# Editing a nanobody against the Ku domain

The starting design was a 118-residue nanobody modelled against the Ku domain of the non-homologous end joining protein Ku from Actinosynnema mirum.

Target sequence: TVGLVSFPVRLTPVRQERGVRLHQVHRVDGGRVRHRRVCELCGEELEAADLARGHDSGAGVVLVEDEELAGLRALPSRAVEVVQFSPAGQVDPVLLGRAYYLEPEEPGTGSYSVLREVLERGGLVGIARVPLRGREVVAVVRPRGGVLVLQVLVWAEEVREPDFVV

Starting design: ELQLVESGGGLVQAGGSLTVSCAASGRTFGIYLMGWSRQAPGKERELVAVISSDGITAYADTVKGRFTISRDNAKNTLYLQMNSLKPEDTAMYYCAAVLSDGDENAYWGQGTQVTVSG

A model of the two together, with the target as the first chain:
């Protein structure tokens, strides 16, 4: 291993969606727009029960069953590898992106607890590598409310510069 | 560039005590967060104790009250004092170091075997 500690966790997004939801409606009467789903191969109109998710593998479409997607709100288990520590105040908040609660899994519950305690008592954050959406990202791990929170670091070039002068 | 060498492992009776050491060379020791991990046969390596550059310590629940991590920055040496040893503590013990700023890699020693009989 490259890092000090690597342990399996489940990731749960911290942010809940709370925005106003707007829908397409028919201008005349306010009725909501409905869409009919048809199969491109056979032409049949499809019901919800007829649908599955597919992945185009290049050699054909591979179906993904609904039970495989059941954890969409919580991400599948993955290893978080802590490779560096930093004083909590040295991370520019503008560089912090999407956040996740980390739920520890066996056999890593001991390592998770040691990490949380040292970060909390030491005023530190961990710098970690974690696989997300098919690639390894760098993230900050910090204690909050008795648990660890992982927050993805965005690259500096992704931060918009102000186009005004004060 | 940082090199870590563990020593002090051995065979000990259940209920006994043992101190393992980790000597660091090649760089200034005091800027590192240091830790001890252990790996029993057939199990994943687990973090046992850590000590920050400022001396803040944390321990796994399985060893709290029995193990004490300490460091002597003048001697570039990390220690783990293990008391009230149990057969479950049998493992290879590894020293590790991580910078607060700088390299994204941890530095590891080769390990020292601790075997608790009885």
């Amino acid at each position: 291993t490259v890092g000090l500690v690597s342990f399996p966790v489940r990731l749960t997004p911290v942010r809940q969606e709370r925005g106003v939801r707007l829908h397409q409606v028919h201008r005349v009467d306010g009725g909501r727009v409905r869409h009919r789903r048809v199969c491109e191969l056979c032409g049949e109109e499809l019901e919800a029960a007829d649908l599955a998710r597919g992945h185009d593998s290049g050699a054909g479409v591979v179906l993904v069953e609904d039970e495989e997607l059941a954890g969409l709100r919580a991400l599948p288990s993955r290893a978080v590898e802590v490779v560096q520590f930093s004083p909590a105040g040295q991370v520019d908040p503008v560089l912090l992106g999407r956040a996740y609660y980390l739920e520890p899994e066996e056999p890593g519950t001991g390592s998770y607890s040691v990490l949380r305690e040292v970060l909390e008592r030491g005023g530190l954050v961990g710098i970690a590598r974690v696989p997300l959406r098919g690639r390894e990202v760098v993230a900050v791990v910090r204690p909050r409310g008795g648990v660890l929170v992982l927050q993805v670091l965005v690259w500096a070039e992704e931060v918009r510069e102000p186009d005004f002068v004060v | 560039e940082l090199q870590l060498v563990e020593s002090g492992g051995g065979l000990v009776q259940a209920g006994g005590s043992l101190t393992v050491s980790c000597a660091a060379s090649g760089r200034t020791f005091g800027i590192y967060l240091m830790g001890w991990s252990r790996q029993a046969p057939g199990k994943e390596r687990e973090l046992v104790a850590v000590i920050s550059s400022d001396g803040i310590t944390a321990y796994a629940d399985t060893v709290k009250g029995r193990f004490t991590i300490s460091r002597d920055n003048a001697k570039n040496t990390l220690y783990l004092q293990m008391n009230s040893l149990k057969p479950e503590d049998t493992a290879m013990y590894y020293c590790a170091a991580v910078l607060s700023d700088g390299d994204e890699n941890a530095y590891w020693g080769q390990g020292t075997q601790v075997t608790v009989s009885g």

Every structure and every effect on binding was predicted by computer, not measured. Numbering runs sequentially along each chain and follows no antibody scheme.

The nanobody sat across two neighbouring surfaces. Along a target helix, its framework Leu47 and CDR2 residues Val50, Ile56 and Ala58 covered the face from Ser111 to Gly122, while its Lys64 paired with target Glu117. On the target's strands, binder Leu33, Val98, Ala106 and Trp108 gathered around Leu4 and Phe85. CDR3 added polar links: Ser100 to target Gln84, Glu104 to target Arg129, and the Ala106 backbone to that of target Val2.

Each trial edited the best design so far, called the template.

## Trial 1: L33V

The edit evaluated was L33V, and it gave a looser predicted binder than the template. This CDR1 position touched target Phe85 before and after, although the shorter valine may have filled the space beside the ring less well. CDR3 also shifted, gaining a bond to target Ser86 but losing its links to Arg129 and Val2. Leucine stayed.

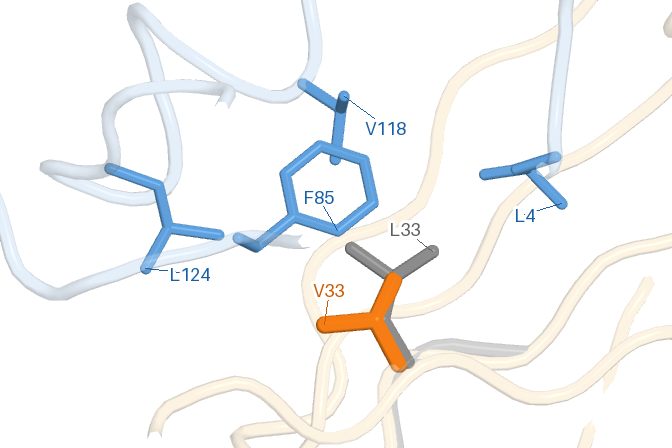
L33V near target Leu4, Phe85, Val118 and Leu124, with the old side chain gray, the new one orange and target residues blue. Throughout, dashed lines are the polar contacts of just the one model drawn; some don't hold up in repeat predictions, and the text doesn't count them.

## Trial 2: D103H+E104Y+N105I

The D103H+E104Y+N105I variant was predicted to associate less readily than the template. In CDR3, Tyr104 exchanged the salt bridge for packing against target Val83 and Ile127, Ile105 leaned on target Val2, and His103 remained peripheral. Binder Val98, however, left target Leu4. The added bulk may have unsettled the loop, but no single edit could be blamed, and all were dropped.

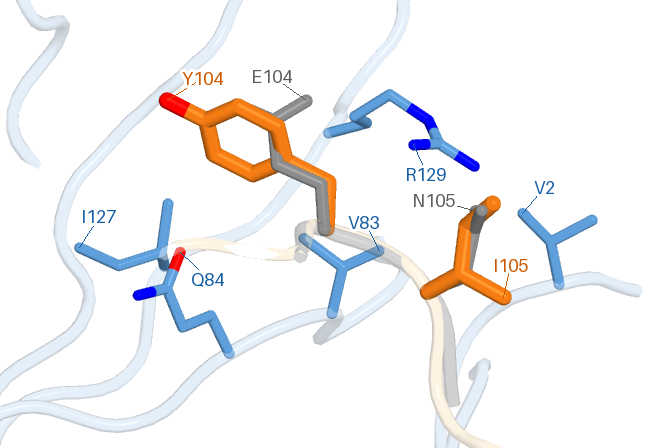
E104Y and N105I with target Val2, Val83, Gln84, Ile127 and Arg129.

## Trial 3: L99G

L99G rendered the binder neither more nor less potent in the prediction. Binder Leu99 had only grazed target Gln84 and Phe85, so its side chain probably contributed little. Framework Arg45 gained hydrogen bonds to the backbone of target Val2 and Gly3, perhaps offsetting contacts lost from CDR3. The template was unchanged.

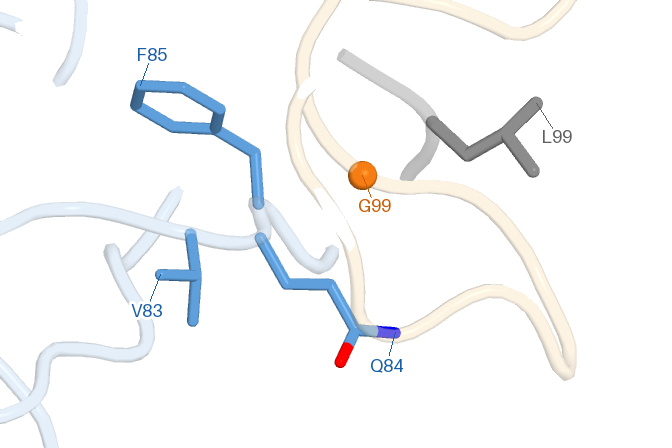
L99G beside target Val83, Gln84 and Phe85.

## Trial 4: E104L

For predicted binding, E104L was inconsequential. Leucine gave up the salt bridge to target Arg129 but made a backbone hydrogen bond with that residue and rested against Val83 and Gln84. The charge pair therefore seemed replaceable, as exposed salt bridges often are. The edit was not kept.

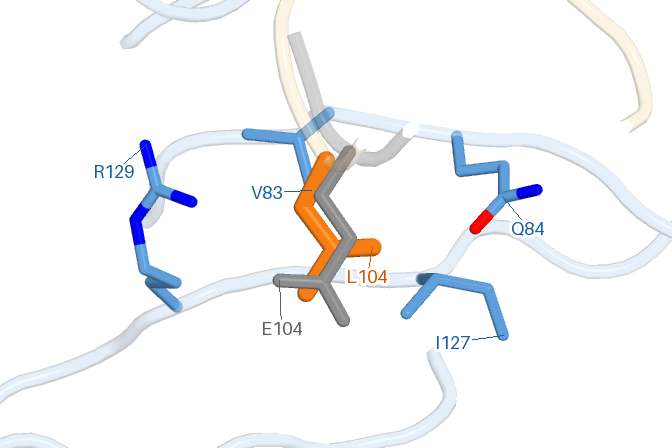
E104L with target Val83, Gln84, Ile127 and Arg129.

## Trial 5: D103L

For the D103L variant, modelled binding persisted about unchanged. Binder Asp103 had scarcely reached the target, whereas leucine lay against target Gln84 and formed a backbone hydrogen bond with it. Other CDR3 bonds were traded along the way, suggesting a rearrangement with no net benefit, and the template stood.

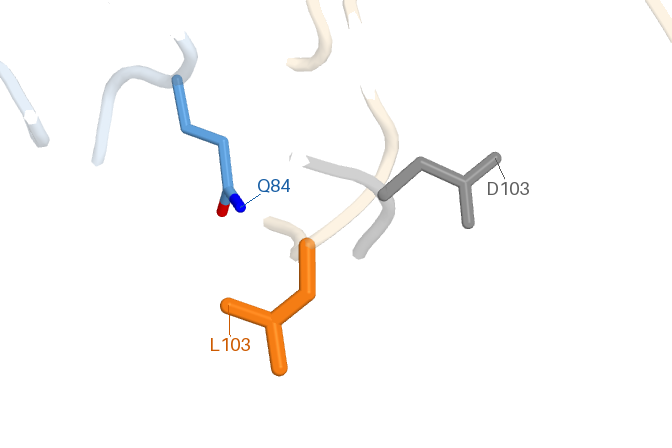
D103L next to target Gln84.

## Trial 6: L99Q

Under evaluation was L99Q, and the resulting binder was predicted to be about as tight as the template. Glutamine brushed target Gln84 and Phe85 just as leucine had. With hydrophobic, polar and absent side chains faring alike, binder position 99 appeared to matter little. Leucine was retained.

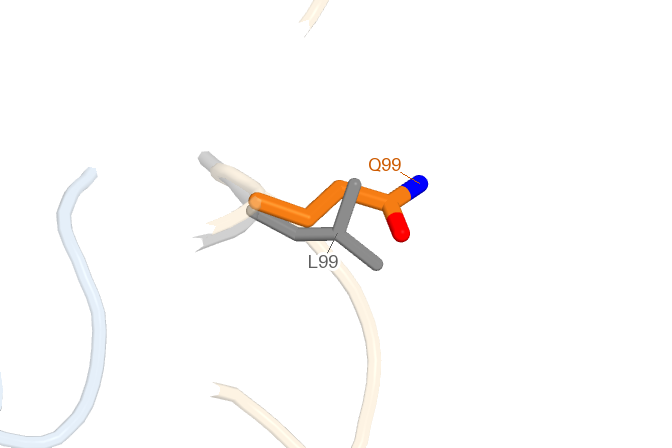
L99Q, with no target residue near enough to be drawn.

## Trial 7: S100K+D101S+E104G

With S100K+D101S+E104G, the nanobody was expected to engage the target less readily. Lys100 and Ser101 bonded backbone to backbone with target Ser86 and Phe85, while Gly104 lost the salt bridge. Binder Ile56, Ala58 and Val98 also slipped off target Gly122, Val114 and Leu4, respectively. The lost packing may have outweighed the new bonds, and the set was discarded.

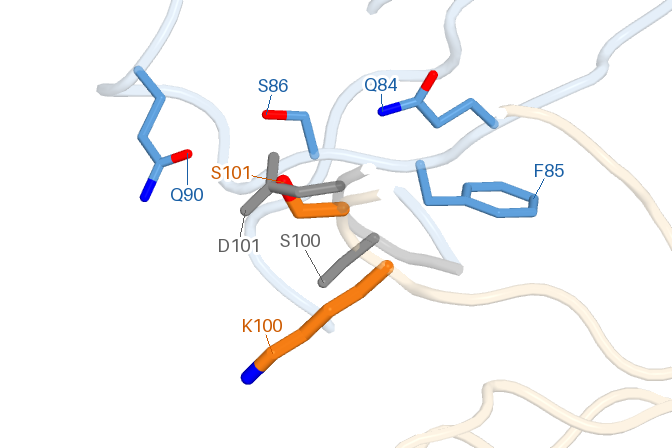
S100K and D101S with target Gln84, Phe85, Ser86 and Gln90.

## Trial 8: S100W

S100W lowered the binder's predicted potency. Where serine had bonded to target Gln84, tryptophan spread over Phe85, Ser86 and Ile127 and made a backbone bond with Phe85. Accommodating the large ring may have displaced the loop, since binder Val98 lost target Gln84 and the links to target Arg129 and Val2 broke. Serine stayed.

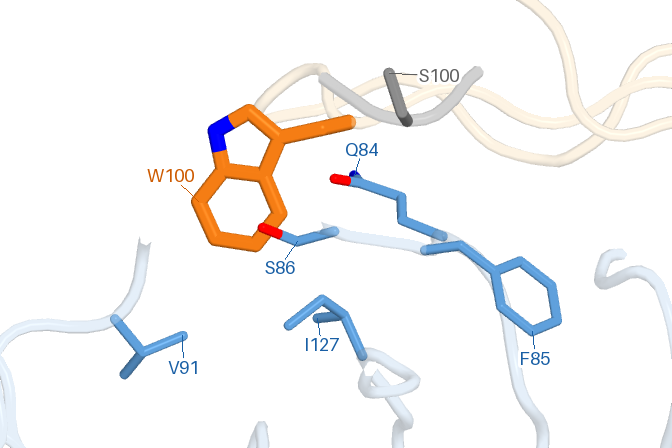
S100W among target Gln84, Phe85, Ser86, Val91 and Ile127.

## Trial 9: L33M+V98M+D103Y

For computed binding, L33M+V98M+D103Y was harmful. Met33 still met target Phe85, Met98 extended its reach to target Gly3 and Val83, and Tyr103 found no lasting partner. Meanwhile binder Leu47 and Ala58 lost target Val5 and Val114, respectively. The longer side chains might have propped the surfaces apart, though their effects could not be separated. None was kept.

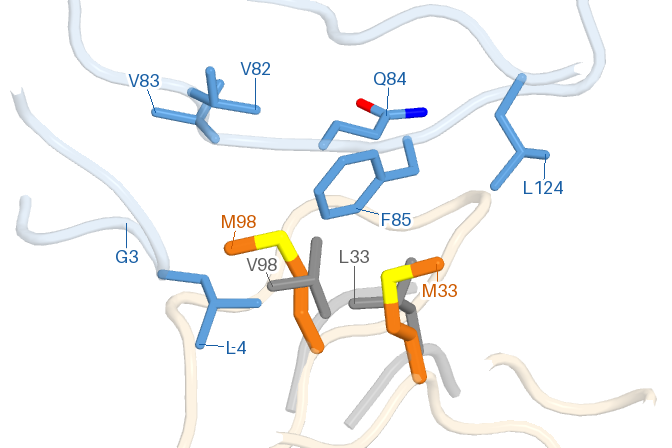
V98M and L33M with target Gly3, Leu4, Val82, Val83, Gln84, Phe85 and Leu124.

## Trial 10: S53D

For the S53D variant, binding was predicted to deteriorate. Neither residue at this CDR2 position touched the target consistently, so direct contacts did not explain the result. An indirect effect was possible, as nearby Ile56 and Ala58 lost their hold on target Gly122 and Val114. The edit was dropped.

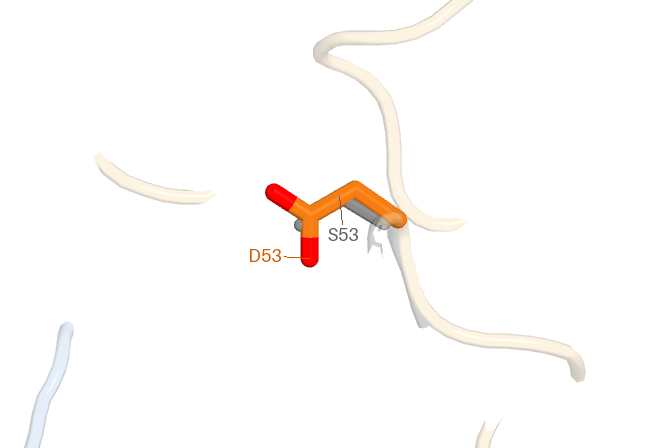
S53D, with no target residue close enough to appear.

## Trial 11: Y59R

The edit examined was Y59R, and its predicted affinity roughly matched the template's. Both residues only skimmed target Val114 and Glu117. Arginine formed no salt bridge with that glutamate, and binder Lys64 lost its own, so placing a positive charge nearby did not ensure a pairing. Tyrosine remained.

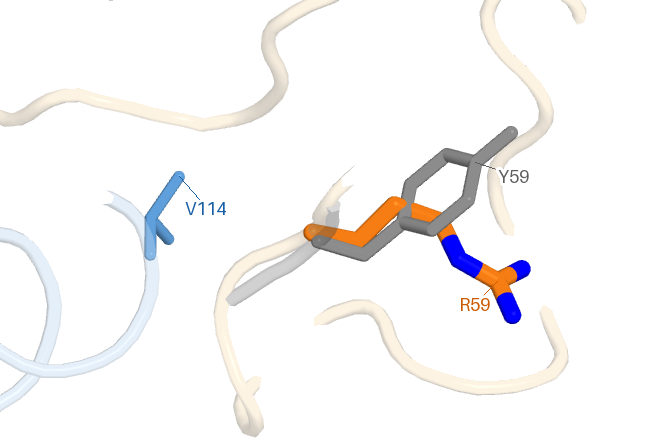
Y59R near target Val114.

## Trial 12: G30S+I56V+E104S

The G30S+I56V+E104S variant was predicted to associate more readily than the template. Ser30, like the glycine before it, had no stable target contact, and Val56 preserved the packing against target Arg121 and Gly122. Ser104 replaced the salt bridge with a hydrogen bond to target Arg129 and settled against Val83. That was the most visible change, but the credit could not be assigned to one edit. All three entered the template.

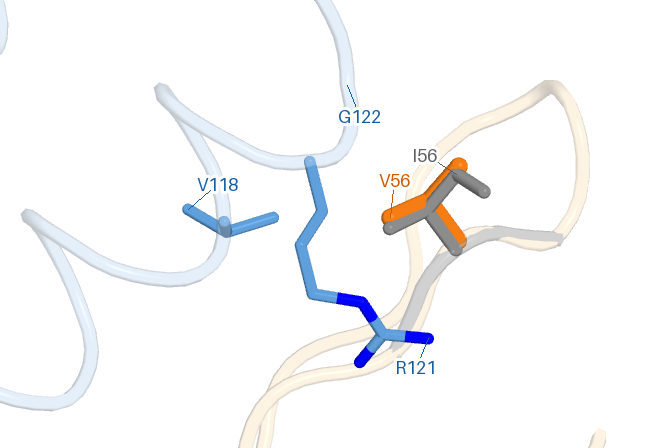
I56V with target Val118, Arg121 and Gly122.

## Trial 13: N105G

N105G rendered the binder more potent in the prediction. Asparagine had rested on target Val2, whereas glycine formed a backbone-to-backbone hydrogen bond with target Val83. Glycine has no side chain and can adopt backbone angles difficult for other residues, which plausibly let CDR3 approach the strand. The edit was carried forward.

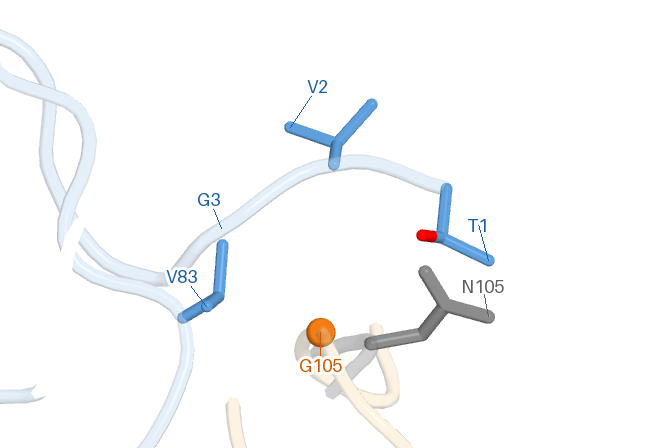
N105G with target Thr1, Val2, Gly3 and Val83.

## Trial 14: Y32Q

For predicted binding, Y32Q was beneficial. Tyrosine had made no persistent contact from this CDR1 position, and glutamine only lightly touched target Phe85 and Leu124. Its neighbour Leu33, however, now reached target Val118, so the gain may have come from better seating of that leucine. Gln32 joined the template.

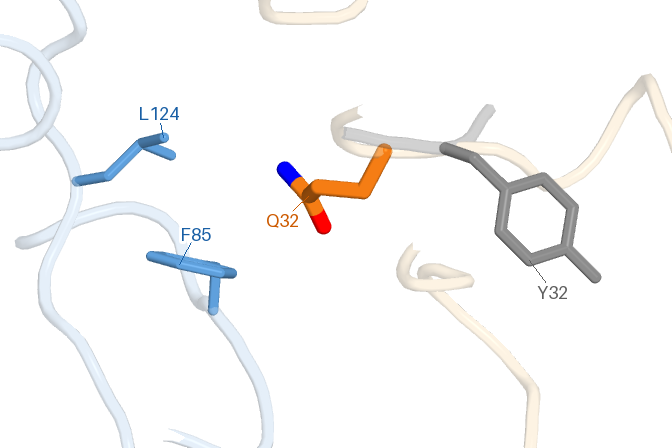
Y32Q beside target Phe85 and Leu124.

## Trial 15: G105Y

For the G105Y variant, modelled binding deteriorated slightly. Tyrosine lay against target Val2, as asparagine once had, and the backbone bond to target Val83 disappeared. New hydrogen bonds from elsewhere in CDR3 to target Gln84 and Arg129 may have softened the loss. Glycine was retained.

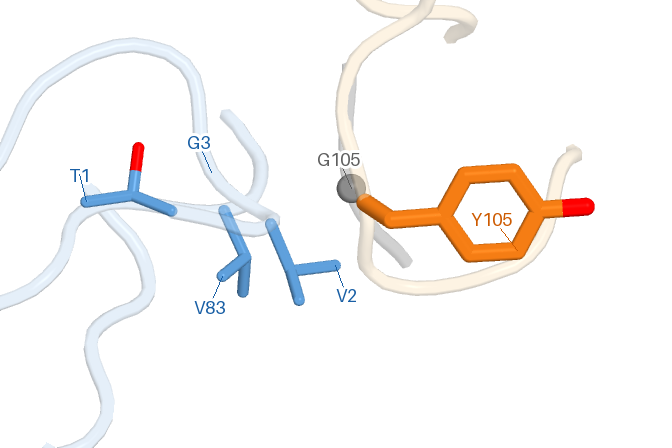
G105Y with target Thr1, Val2, Gly3 and Val83.

## Trial 16: G105L

The edit tested was G105L, and it yielded a looser predicted binder than the template. Leucine likewise traded the bond to target Val83 for contact with Val2, and binder Leu33 lost target Val118. Because the larger tyrosine had cost less, size alone did not set the penalty; the shared problem was probably the missing backbone bond. Glycine again stayed.

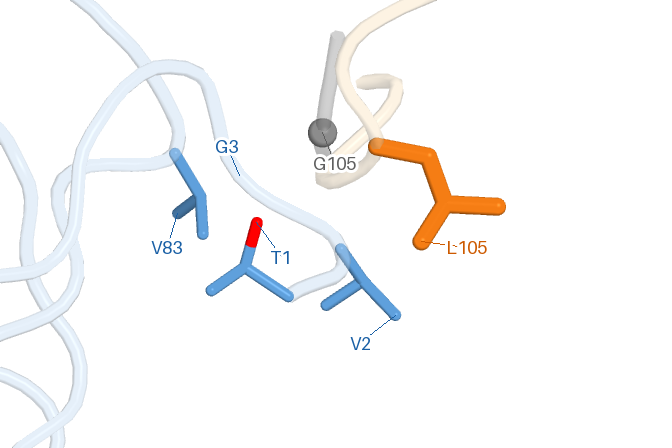
G105L with target Thr1, Val2, Gly3 and Val83.

## Trial 17: T57I

The T57I variant was expected to associate about as readily as the template. Both residues at this CDR2 position made a backbone hydrogen bond with target Arg121, an interaction that apparently did not need threonine's hydroxyl. The edit was not adopted.

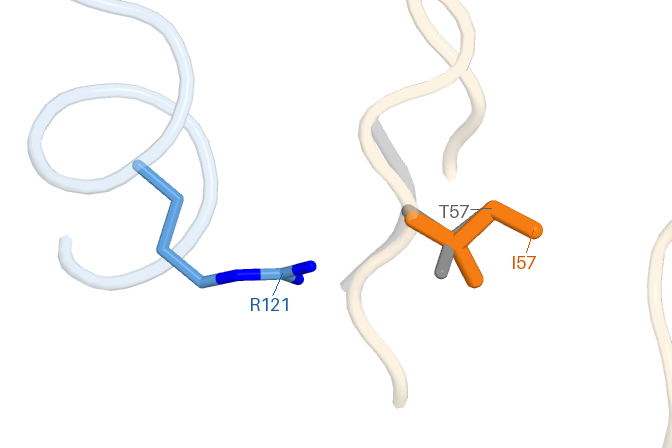
T57I next to target Arg121.

## Trial 18: S104T

S104T left the binder's predicted potency essentially where it was. Threonine kept serine's contact with target Val83 and added a hydrogen bond to target Thr1, while binder Leu33 lost target Val118. Either small hydroxyl side chain seemed to suit the site, and serine remained.

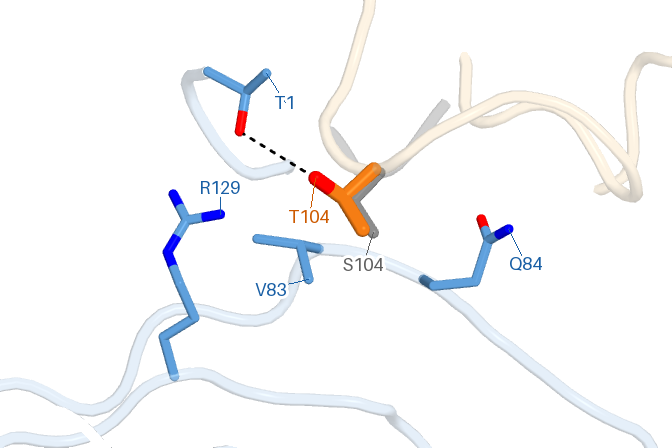
S104T with target Thr1, Val83, Gln84 and Arg129.

## The final design and what the target wants

The best design came from trial 14 and carried G30S+Y32Q+I56V+E104S+N105G. It was predicted to bind far better than the start, and its interface was modelled with confidence.

Final design: ELQLVESGGGLVQAGGSLTVSCAASGRTFSIQLMGWSRQAPGKERELVAVISSDGVTAYADTVKGRFTISRDNAKNTLYLQMNSLKPEDTAMYYCAAVLSDGDSGAYWGQGTQVTVSG

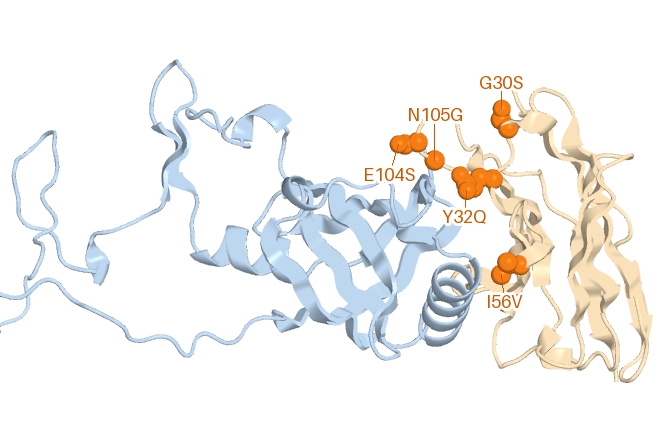
The whole final complex, with the target pale blue, the binder pale orange and side chains that differ from the start as orange spheres.

The predictions favored a hydrophobic binder surface spanning the target's helix and strands. Binder Leu47, Val50 and Ala58 covered target Val114, Leu33 bridged target Phe85 and Val118, and Val98, Ala106 and Trp108 surrounded target Leu4. Along the helix, a branched aliphatic residue at binder position 56 met target Arg121 and Gly122, position 57 made a backbone bond with Arg121, and Lys64 paired with target Glu117.

In CDR3, they favored close backbone contact: glycine at 105 bonding to target Val83, and Ala106 to target Val2. Serine or threonine served at 104, where a negative charge was dispensable, and position 99 tolerated very different residues. In CDR1, glutamine was preferred to tyrosine at 32.

They argued against shortening Leu33 to valine, placing aspartate at 53 or tryptophan at 100, and putting a bulky side chain at 105. Several unfavorable variants gained local contacts while losing packing elsewhere, so a new contact was best judged alongside what happened across the rest of the interface.